The target is glycine cleavage system protein H from Bacteroidota.

Target sequence: MYYTAENEWIEYNGHNAFVGICKIKLSGTNGIQNVTFCDVLSSLEQGAVIAIFHYSRSSVEVYMPVDGKIVEVNKKLLDNPSLIARSDLESTWIVKISPNAPYKREGLLQLHQYKALKKKSQGTIHG

Starting nanobody (VHH), numbered sequentially along the chain: QVQLVETGGGLVQPGGSLRLSCTASGFTFNQYFMTWYRQAPGKQRELVAVIALSNSNTNYTDSVRGRFTISRDNTKNMVYLQMNSLKPEDTAVYYCNVFSRNSWGQGTQVTVSS

Structure prediction before any mutation:
Amino acid sequence: MYYTAENEWIEYNGHNAFVGICKIKLSGTNGIQNVTFCDVLSSLEQGAVIAIFHYSRSSVEVYMPVDGKIVEVNKKLLDNPSLIARSDLESTWIVKISPNAPYKREGLLQLHQYKALKKKSQGTIHG
Amino acid sequence: QVQLVETGGGLVQPGGSLRLSCTASGFTFNQYFMTWYRQAPGKQRELVAVIALSNSNTNYTDSVRGRFTISRDNTKNMVYLQMNSLKPEDTAVYYCNVFSRNSWGQGTQVTVSS
């Protein structure tokens, strides 16, 4: 599993990958109201918005972790957006993508790199 | 740089209709979600509608559901808000926006009064 600096996770599965968000991405949010997904079959570049979670006074944007095509959106989240706020957030995927070209790992972090980055941003480790 | 220009506002009676337009430039339009916000006098700016990359995926705040329709034309870099069954509480300056860009246009005034 790989991570972005914007708190997405990506897990490759054969020719496809699952994309979700890390728990920290929802920090300071309360009371999910709705979700808007990108269109299935869209070809999107790394950094494009793929979903928006709407809260009463805020929103959380989810970004495409690598170039690719959207193959599927998680319909369970359309029916029950509160599932994204569960304690098992990393296991709840948002979209399935078909990544372009293998080895496009620019901007992806392994878990230890991701944890180190987030500790630095919070100023909790020798900042 | 991102530029957003809203047009189509005006004075209308309750029950009337208006169509707002937004011309967008300075970014790859078809790669971004677009939104309409509104701000009434003395109030905070509030989300009205959001549209993903096509006209198939839209969402609305509850107070406009069934009355307002957001749409886009990716060939013209345009976003629209069709506003039907207008009410006095819809009176506000309306802004289009692109998520994550913190760029705002001047907005367009909508006034609903008899």

All structures here are models, and every effect on binding is a computed estimate that has not been tested experimentally.

The first mutant changes the nanobody's leucine 53 to phenylalanine and serine 56 to threonine in CDR2, plus serine 100 to tyrosine in CDR3. It is predicted to diminish binding. Leu53 lies against target Leu44 and hydrogen bonds to Asp39 through its backbone, while the two serines only graze the target. The mutant has no reliable pose, so the loss cannot be traced to one swap, and the starting design remains the incumbent.

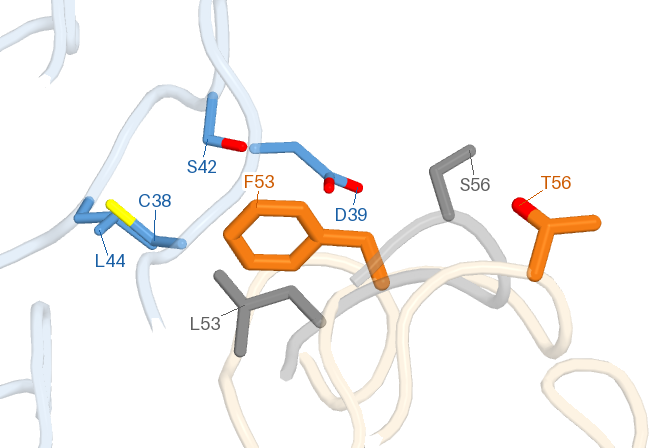
Leucine 53 to phenylalanine and serine 56 to threonine near target Asp39 and Leu44, with old side chains gray, new ones orange and target residues blue. Only one of the repeated predictions is pictured each time, with dashes for its possible hydrogen bonds; a bond that most other predictions lack is treated as absent in the text.

Asparagine 59 to valine with phenylalanine 99 to leucine is predicted to destabilize the complex. Asn59, in CDR2, hydrogen bonds to target Asn34, Thr36 and the Val35 backbone, and Phe99, in CDR3, rests on target Ile52, Ser59 and Glu61. A valine side chain cannot make those bonds, which is a plausible cost, though the new pose is uncertain.

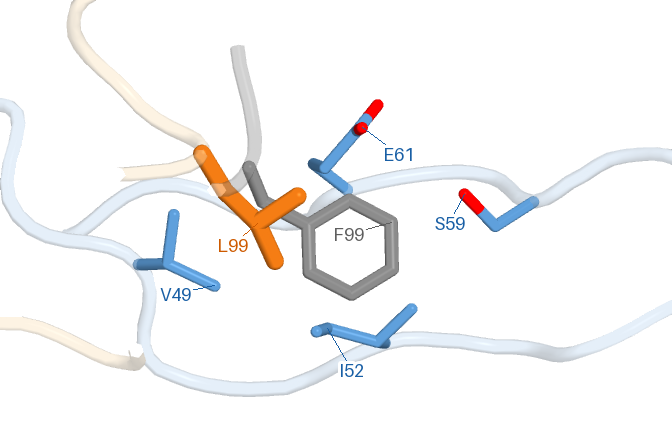
Phenylalanine 99 to leucine beside target Val49, Ile52, Ser59 and Glu61.

Phenylalanine 99 to alanine, alone, leaves predicted binding about unchanged. Removing the ring gives up the side chain that covers target Ile52, so that packing seems to contribute little here. No dependable pose emerges, and the incumbent stays.

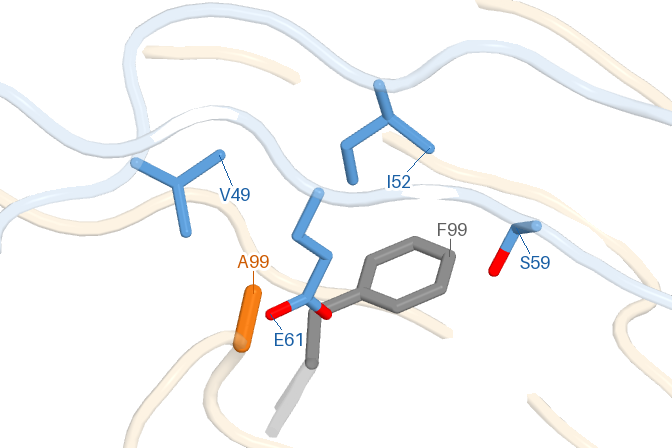
Phenylalanine 99 to alanine, with target Ile52, Ser59 and Glu61.

Changing leucine 53 to isoleucine is predicted to diminish binding. Isoleucine is just as hydrophobic but branches closer to the backbone, which might disturb either the fit against target Leu44 or the backbone bond to Asp39. The model is too uncertain to tell.

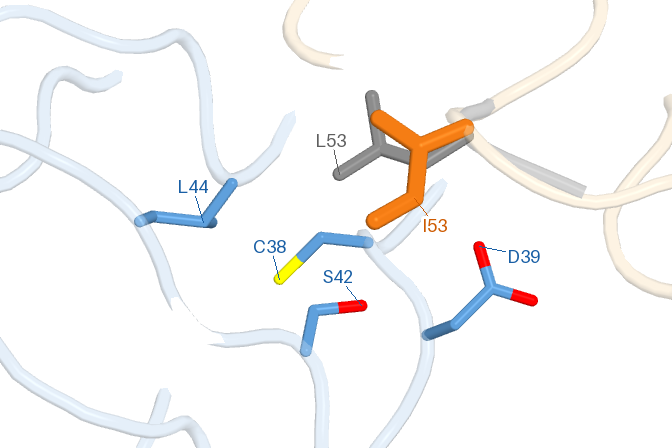
Leucine 53 to isoleucine, overlaid on the incumbent's pose near target Asp39 and Leu44.

Together, phenylalanine 33 to tryptophan, serine 54 to glutamate and serine 56 to isoleucine are predicted to destabilize the complex. Phe33, in CDR1, nestles between target residues Thr36 to Cys38 and Val49 to Ile52, where tryptophan may be too large. Ser54 hydrogen bonds to target Asp39, and glutamate would bring like charges together. Either could matter, but there is no trustworthy pose to check.

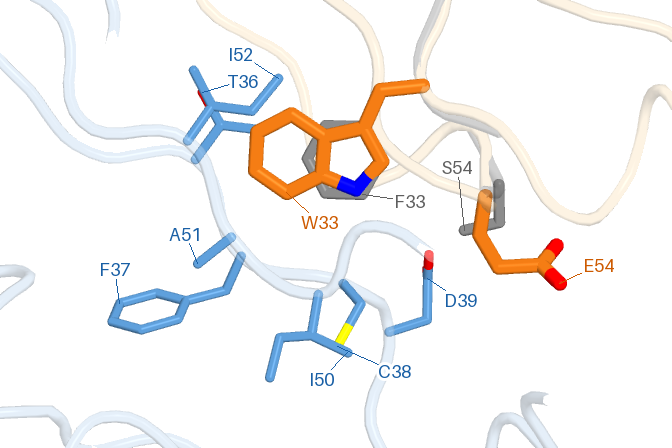
Phenylalanine 33 to tryptophan and serine 54 to glutamate, overlaid on the incumbent's pose with target Phe37, Asp39 and Ile52.

A mutant combining leucine 53 to isoleucine, serine 54 to tyrosine and serine 100 to alanine is predicted to diminish binding. Ile53 is already unfavorable alone, and Tyr54 replaces a short hydrogen bond donor beside target Asp39 with a bulky ring. With the pose unresolved, the effect of Ala100 is unknown.

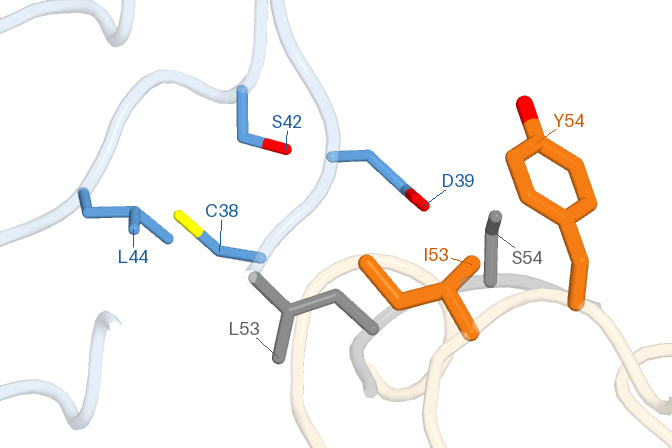
Leucine 53 to isoleucine and serine 54 to tyrosine near target Cys38, Asp39 and Leu44.

Glutamine 31 to serine, phenylalanine 99 to tyrosine and arginine 101 to glycine jointly destabilize the complex in the prediction. Gln31, in CDR1, reaches the target's Ser43 backbone and leans on Leu44, and serine may be too short for that. Tyr99 adds a hydroxyl to the ring near target Ile52, while Arg101 has no lasting contact to lose. The mutant cannot be placed reliably.

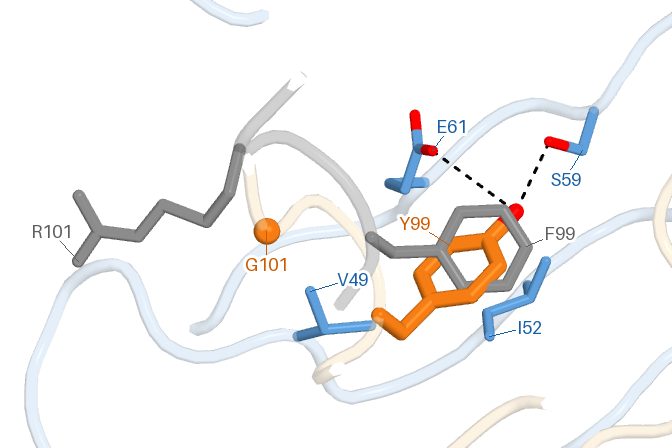
Phenylalanine 99 to tyrosine and arginine 101 to glycine, with target Ile52, Ser59 and Glu61.

Within CDR2, valine 50 to isoleucine, serine 54 to proline and asparagine 57 to glutamine are predicted to diminish binding. Val50 sits against target Thr36 and His54, and both Ser54 and Asn57 hydrogen bond to Asp39. Proline has neither a hydroxyl nor a backbone NH, and glutamine moves the amide farther out. A weaker hold on Asp39 is a reasonable guess, although the pose is unclear.

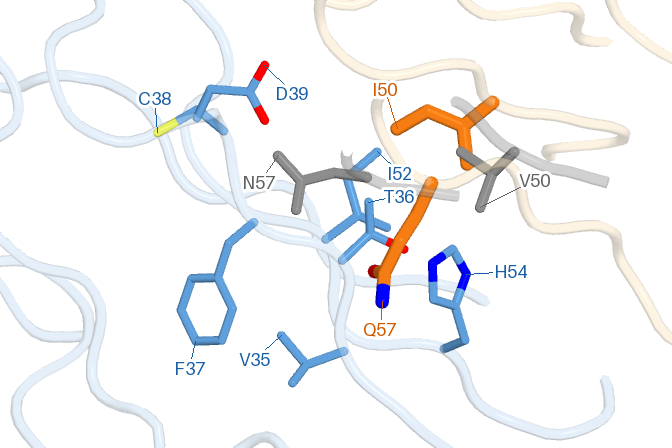
Asparagine 57 to glutamine and valine 50 to isoleucine beside target Thr36, Asp39 and His54.

The single swap of phenylalanine 33 to threonine is predicted to destabilize the complex. A small polar side chain probably cannot fill the space among target Phe37, Val49, Ile50 and Ile52 as the ring does. The model offers no firm replacement contacts.

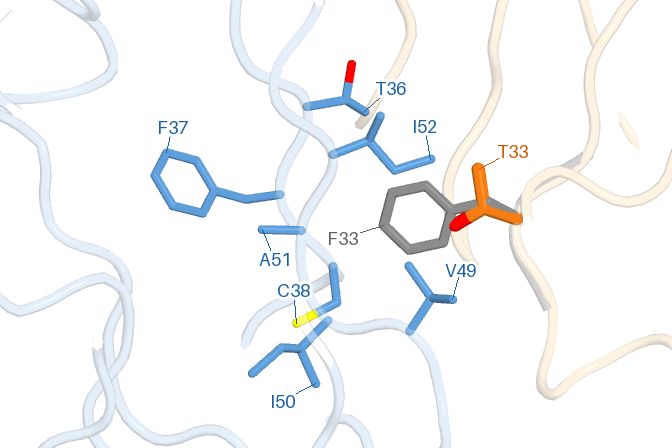
Phenylalanine 33 to threonine, overlaid on the incumbent's pose among target Phe37, Val49, Ile50 and Ile52.

Pairing alanine 52 to isoleucine with phenylalanine 99 to tyrosine is predicted to diminish binding. Ala52, in CDR2, skims the target from Thr36 to Asp39, and isoleucine may not have room there. The pose is again uncertain, and Tyr99 could share the blame.

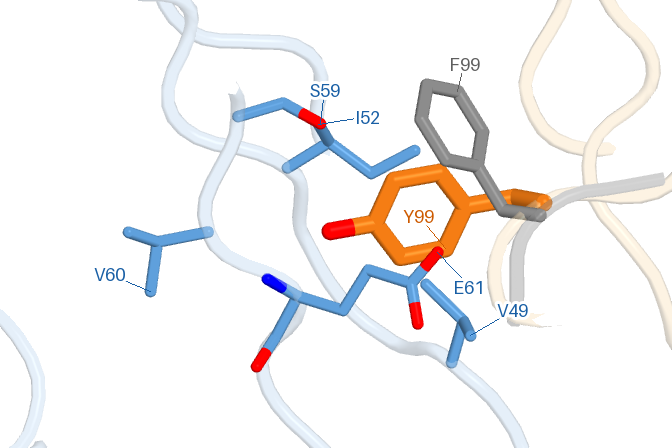
Phenylalanine 99 to tyrosine, overlaid on the incumbent's pose near target Ile52, Ser59 and Glu61.

Leucine 53 to phenylalanine with serine 100 to arginine is predicted to boost binding, and this mutant becomes the incumbent. Phe53 keeps the backbone bond to target Asp39 and spreads across Cys38, Asp39, Ser42 and Leu44. Where Ser100 only brushed target Glu61 and Tyr63, Arg100 lies along Tyr63 and Gly47 and hydrogen bonds to the Gly47 backbone. Phe33 slips off target Ala51.

Both swaps add contact, so neither gets sole credit. Phe53 also appears in the unfavorable first mutant, which suggests that its companions matter.

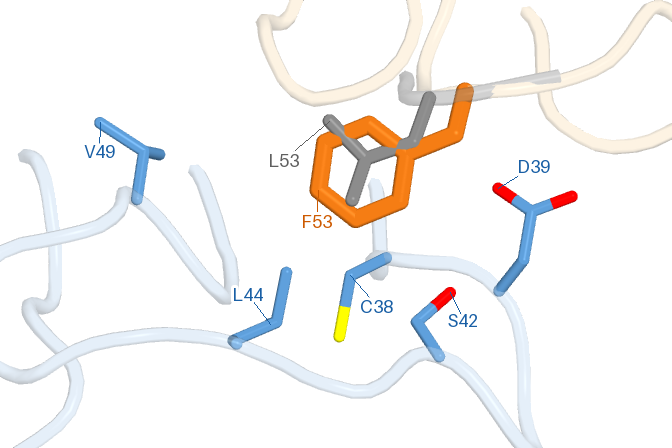
Leucine 53 to phenylalanine against target Cys38, Asp39, Ser42 and Leu44.

Phenylalanine 33 to leucine, phenylalanine 53 to tyrosine and asparagine 59 to glutamate are predicted to destabilize the complex severely. These swaps shrink the central ring, add a hydroxyl near target Leu44, and replace the amide that bonds to target Val35 and Thr36 with a carboxylate unable to donate hydrogen bonds. No credible pose remains to show which matters most.

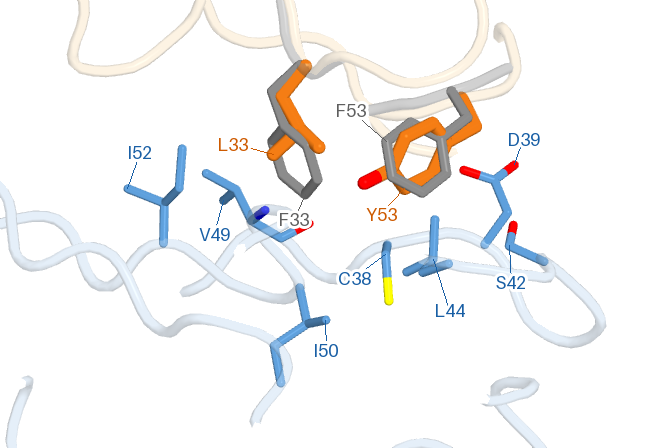
Phenylalanine 53 to tyrosine and phenylalanine 33 to leucine, overlaid on the incumbent's pose with target Cys38, Leu44, Val49 and Ile52.

Phenylalanine 99 to alanine, now made alongside Phe53 and Arg100, is predicted to boost binding greatly and gives a new incumbent. The ring pressed on target Ile52 and Glu61, whereas the methyl group makes only light contact with these and Val49. Neighboring Arg100 gains a backbone hydrogen bond to target Glu61 and lets go of Gly47.

Removing bulk may let the CDR3 backbone settle against the target strand. The same swap is neutral in the starting design, so its benefit appears to depend on Phe53, Arg100 or both.

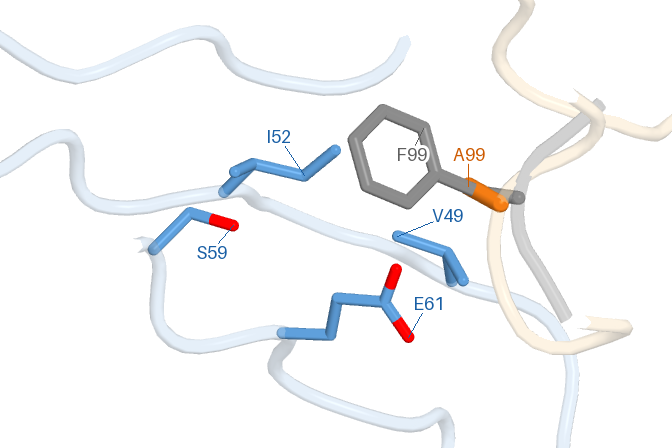
Phenylalanine 99 to alanine near target Val49, Ile52 and Glu61.

Tyrosine 32 to arginine, threonine 58 to lysine and arginine 101 to glycine, one in each CDR, are predicted to stabilize the complex. This mutant takes over as incumbent. Positions 32 and 101 have no persistent target contact before or after, and Lys58 just grazes target Thr36, so their own contacts do not explain the gain.

Elsewhere, Gln31 settles on target Leu44, framework Leu47 meets target His54, and the backbone of framework Tyr60 bonds to target Asn34, while Asn59 loses its bond to Thr36. The nanobody may be seated a little differently. In this model Ala99 rests on target Val49, and Arg100 is back on Gly47.

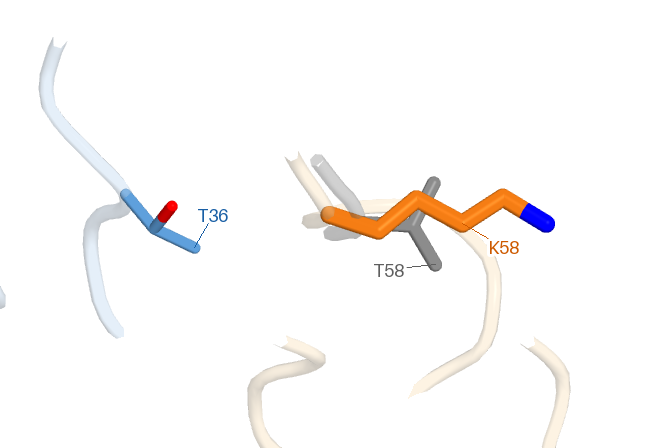
Threonine 58 to lysine next to target Thr36.

Reverting alanine 99 to phenylalanine is predicted to diminish binding sharply. The ring returns to target Ile52 and Glu61, Arg100 forms a salt bridge with Glu61, and Asn59 regains Thr36. However, Phe33 loses target Ala51, and the framework contacts with target His54 and Asn34 disappear. Bulk at 99 seems to shift the wider interface, at a cost that even a new salt bridge does not repay.

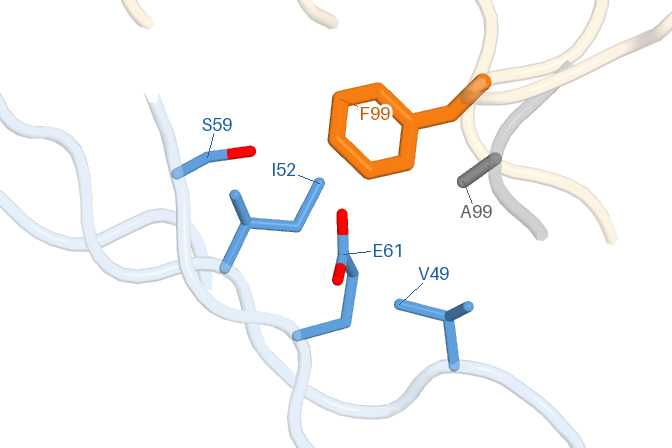
Alanine 99 to phenylalanine, with target Val49, Ile52, Ser59 and Glu61.

A mutant carrying phenylalanine 53 to leucine, alanine 99 to tyrosine and arginine 100 to glycine is predicted to destabilize the complex markedly. Leu53 covers less of the target, giving up Ser42, and Gly100 keeps none of arginine's contacts with target Gly47, Glu61 and Tyr63. Tyr99 does hydrogen bond to target Ser59 and Glu61, but Phe33 loses Phe37 and Ala51, and Leu47 leaves His54. The pattern resembles the previous mutant's, though all three swaps could contribute.

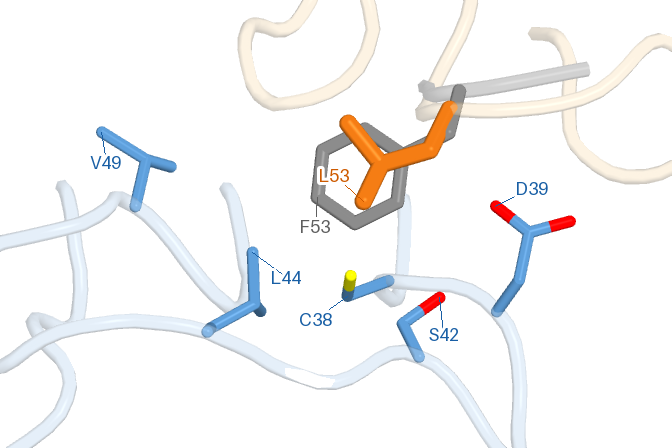
Phenylalanine 53 to leucine beside target Cys38, Asp39, Ser42 and Leu44.

Phenylalanine 53 to leucine, asparagine 57 to serine and alanine 99 to leucine diminish predicted binding. Leu53 keeps target Cys38 and the backbone bond to Asp39, but neither it nor Gln31 now rests on Leu44. Ser57 bonds to the target's Phe37 backbone instead of Asp39. Leu99 adds contact with target Ile52, yet the Phe33 contact with Ala51 and the Leu47 contact with His54 are lost, as with the other large residues tried at 99 in this incumbent.

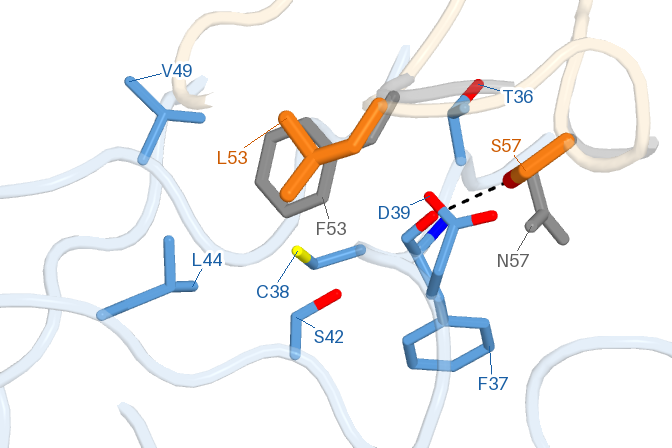
Phenylalanine 53 to leucine and asparagine 57 to serine near target Phe37, Asp39 and Leu44.

Asparagine 57 to valine plus arginine 100 to lysine is predicted to destabilize the complex. Val57 touches target Asp39 but cannot hydrogen bond through its side chain, although Ser54 gains a backbone bond there. Lys100 preserves most of arginine's role, bonding to target Gly47 and Glu61 and lying on Tyr63. Phe33 also loses target Ala51, and Asn59 loses Asn34. A nonpolar group beside Asp39 looks the likelier problem, but the swaps are not tested separately.

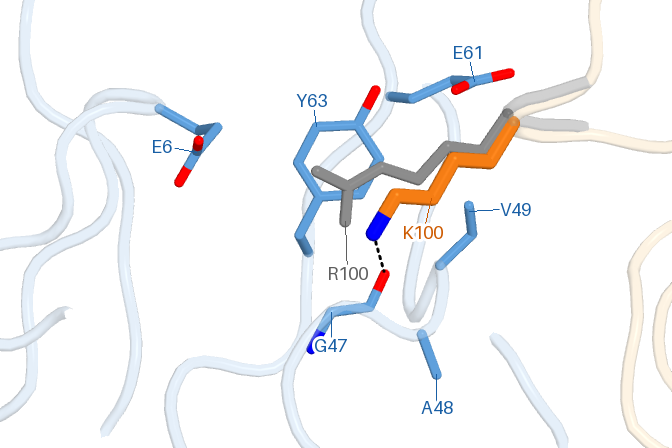
Arginine 100 to lysine among target Gly47, Glu61 and Tyr63.

The best design overall carries Arg32, Phe53, Lys58, Ala99, Arg100 and Gly101. It is predicted to bind far better than the starting nanobody, and its interface is modeled with confidence.

Final sequence: QVQLVETGGGLVQPGGSLRLSCTASGFTFNQRFMTWYRQAPGKQRELVAVIAFSNSNKNYTDSVRGRFTISRDNTKNMVYLQMNSLKPEDTAVYYCNVARGNSWGQGTQVTVSS

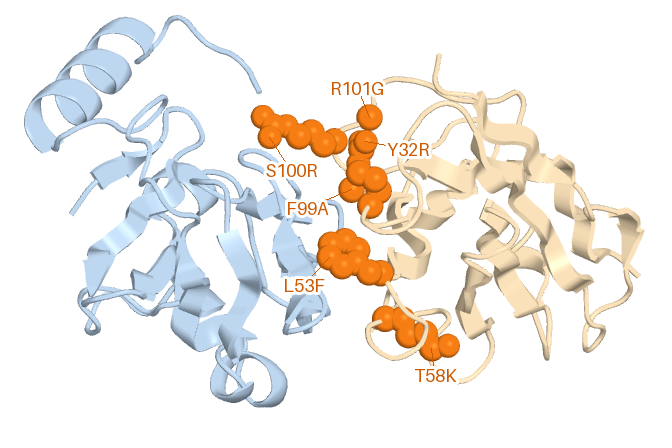
The final complex, with the target pale blue, the nanobody pale orange and the side chains that differ from the start as orange spheres.

For this target, the predictions favor phenylalanine at nanobody position 33, filling the largely hydrophobic patch around target Phe37, Val49 and Ile52, with Val50 nearby on target Thr36, Ile52 and His54. They favor a second phenylalanine at 53, spanning target Cys38 to Leu44, in combination with a long, basic side chain at 100 that reaches target Gly47 and Tyr63. With those in place, position 99 should be small. Alanine there has the clearest support, since both introducing and reversing it alone have large predicted effects.

Around that core, the models prefer neutral hydrogen bonding side chains: Ser54 and Asn57 for target Asp39, Gln31 for the Ser43 backbone, and Asn59 for the Val35 backbone. Framework Leu47, Tyr60 and Asp62 extend the interface to target His54, Asn34 and Gln33, respectively.

The predictions argue against threonine at 33, isoleucine at 53, and bulk at 99 once Phe53 and Arg100 are present. On weaker evidence from combined swaps, they also disfavor other replacements at 33, acidic or nonpolar replacements at 54 and 59, and losing the amide at 57.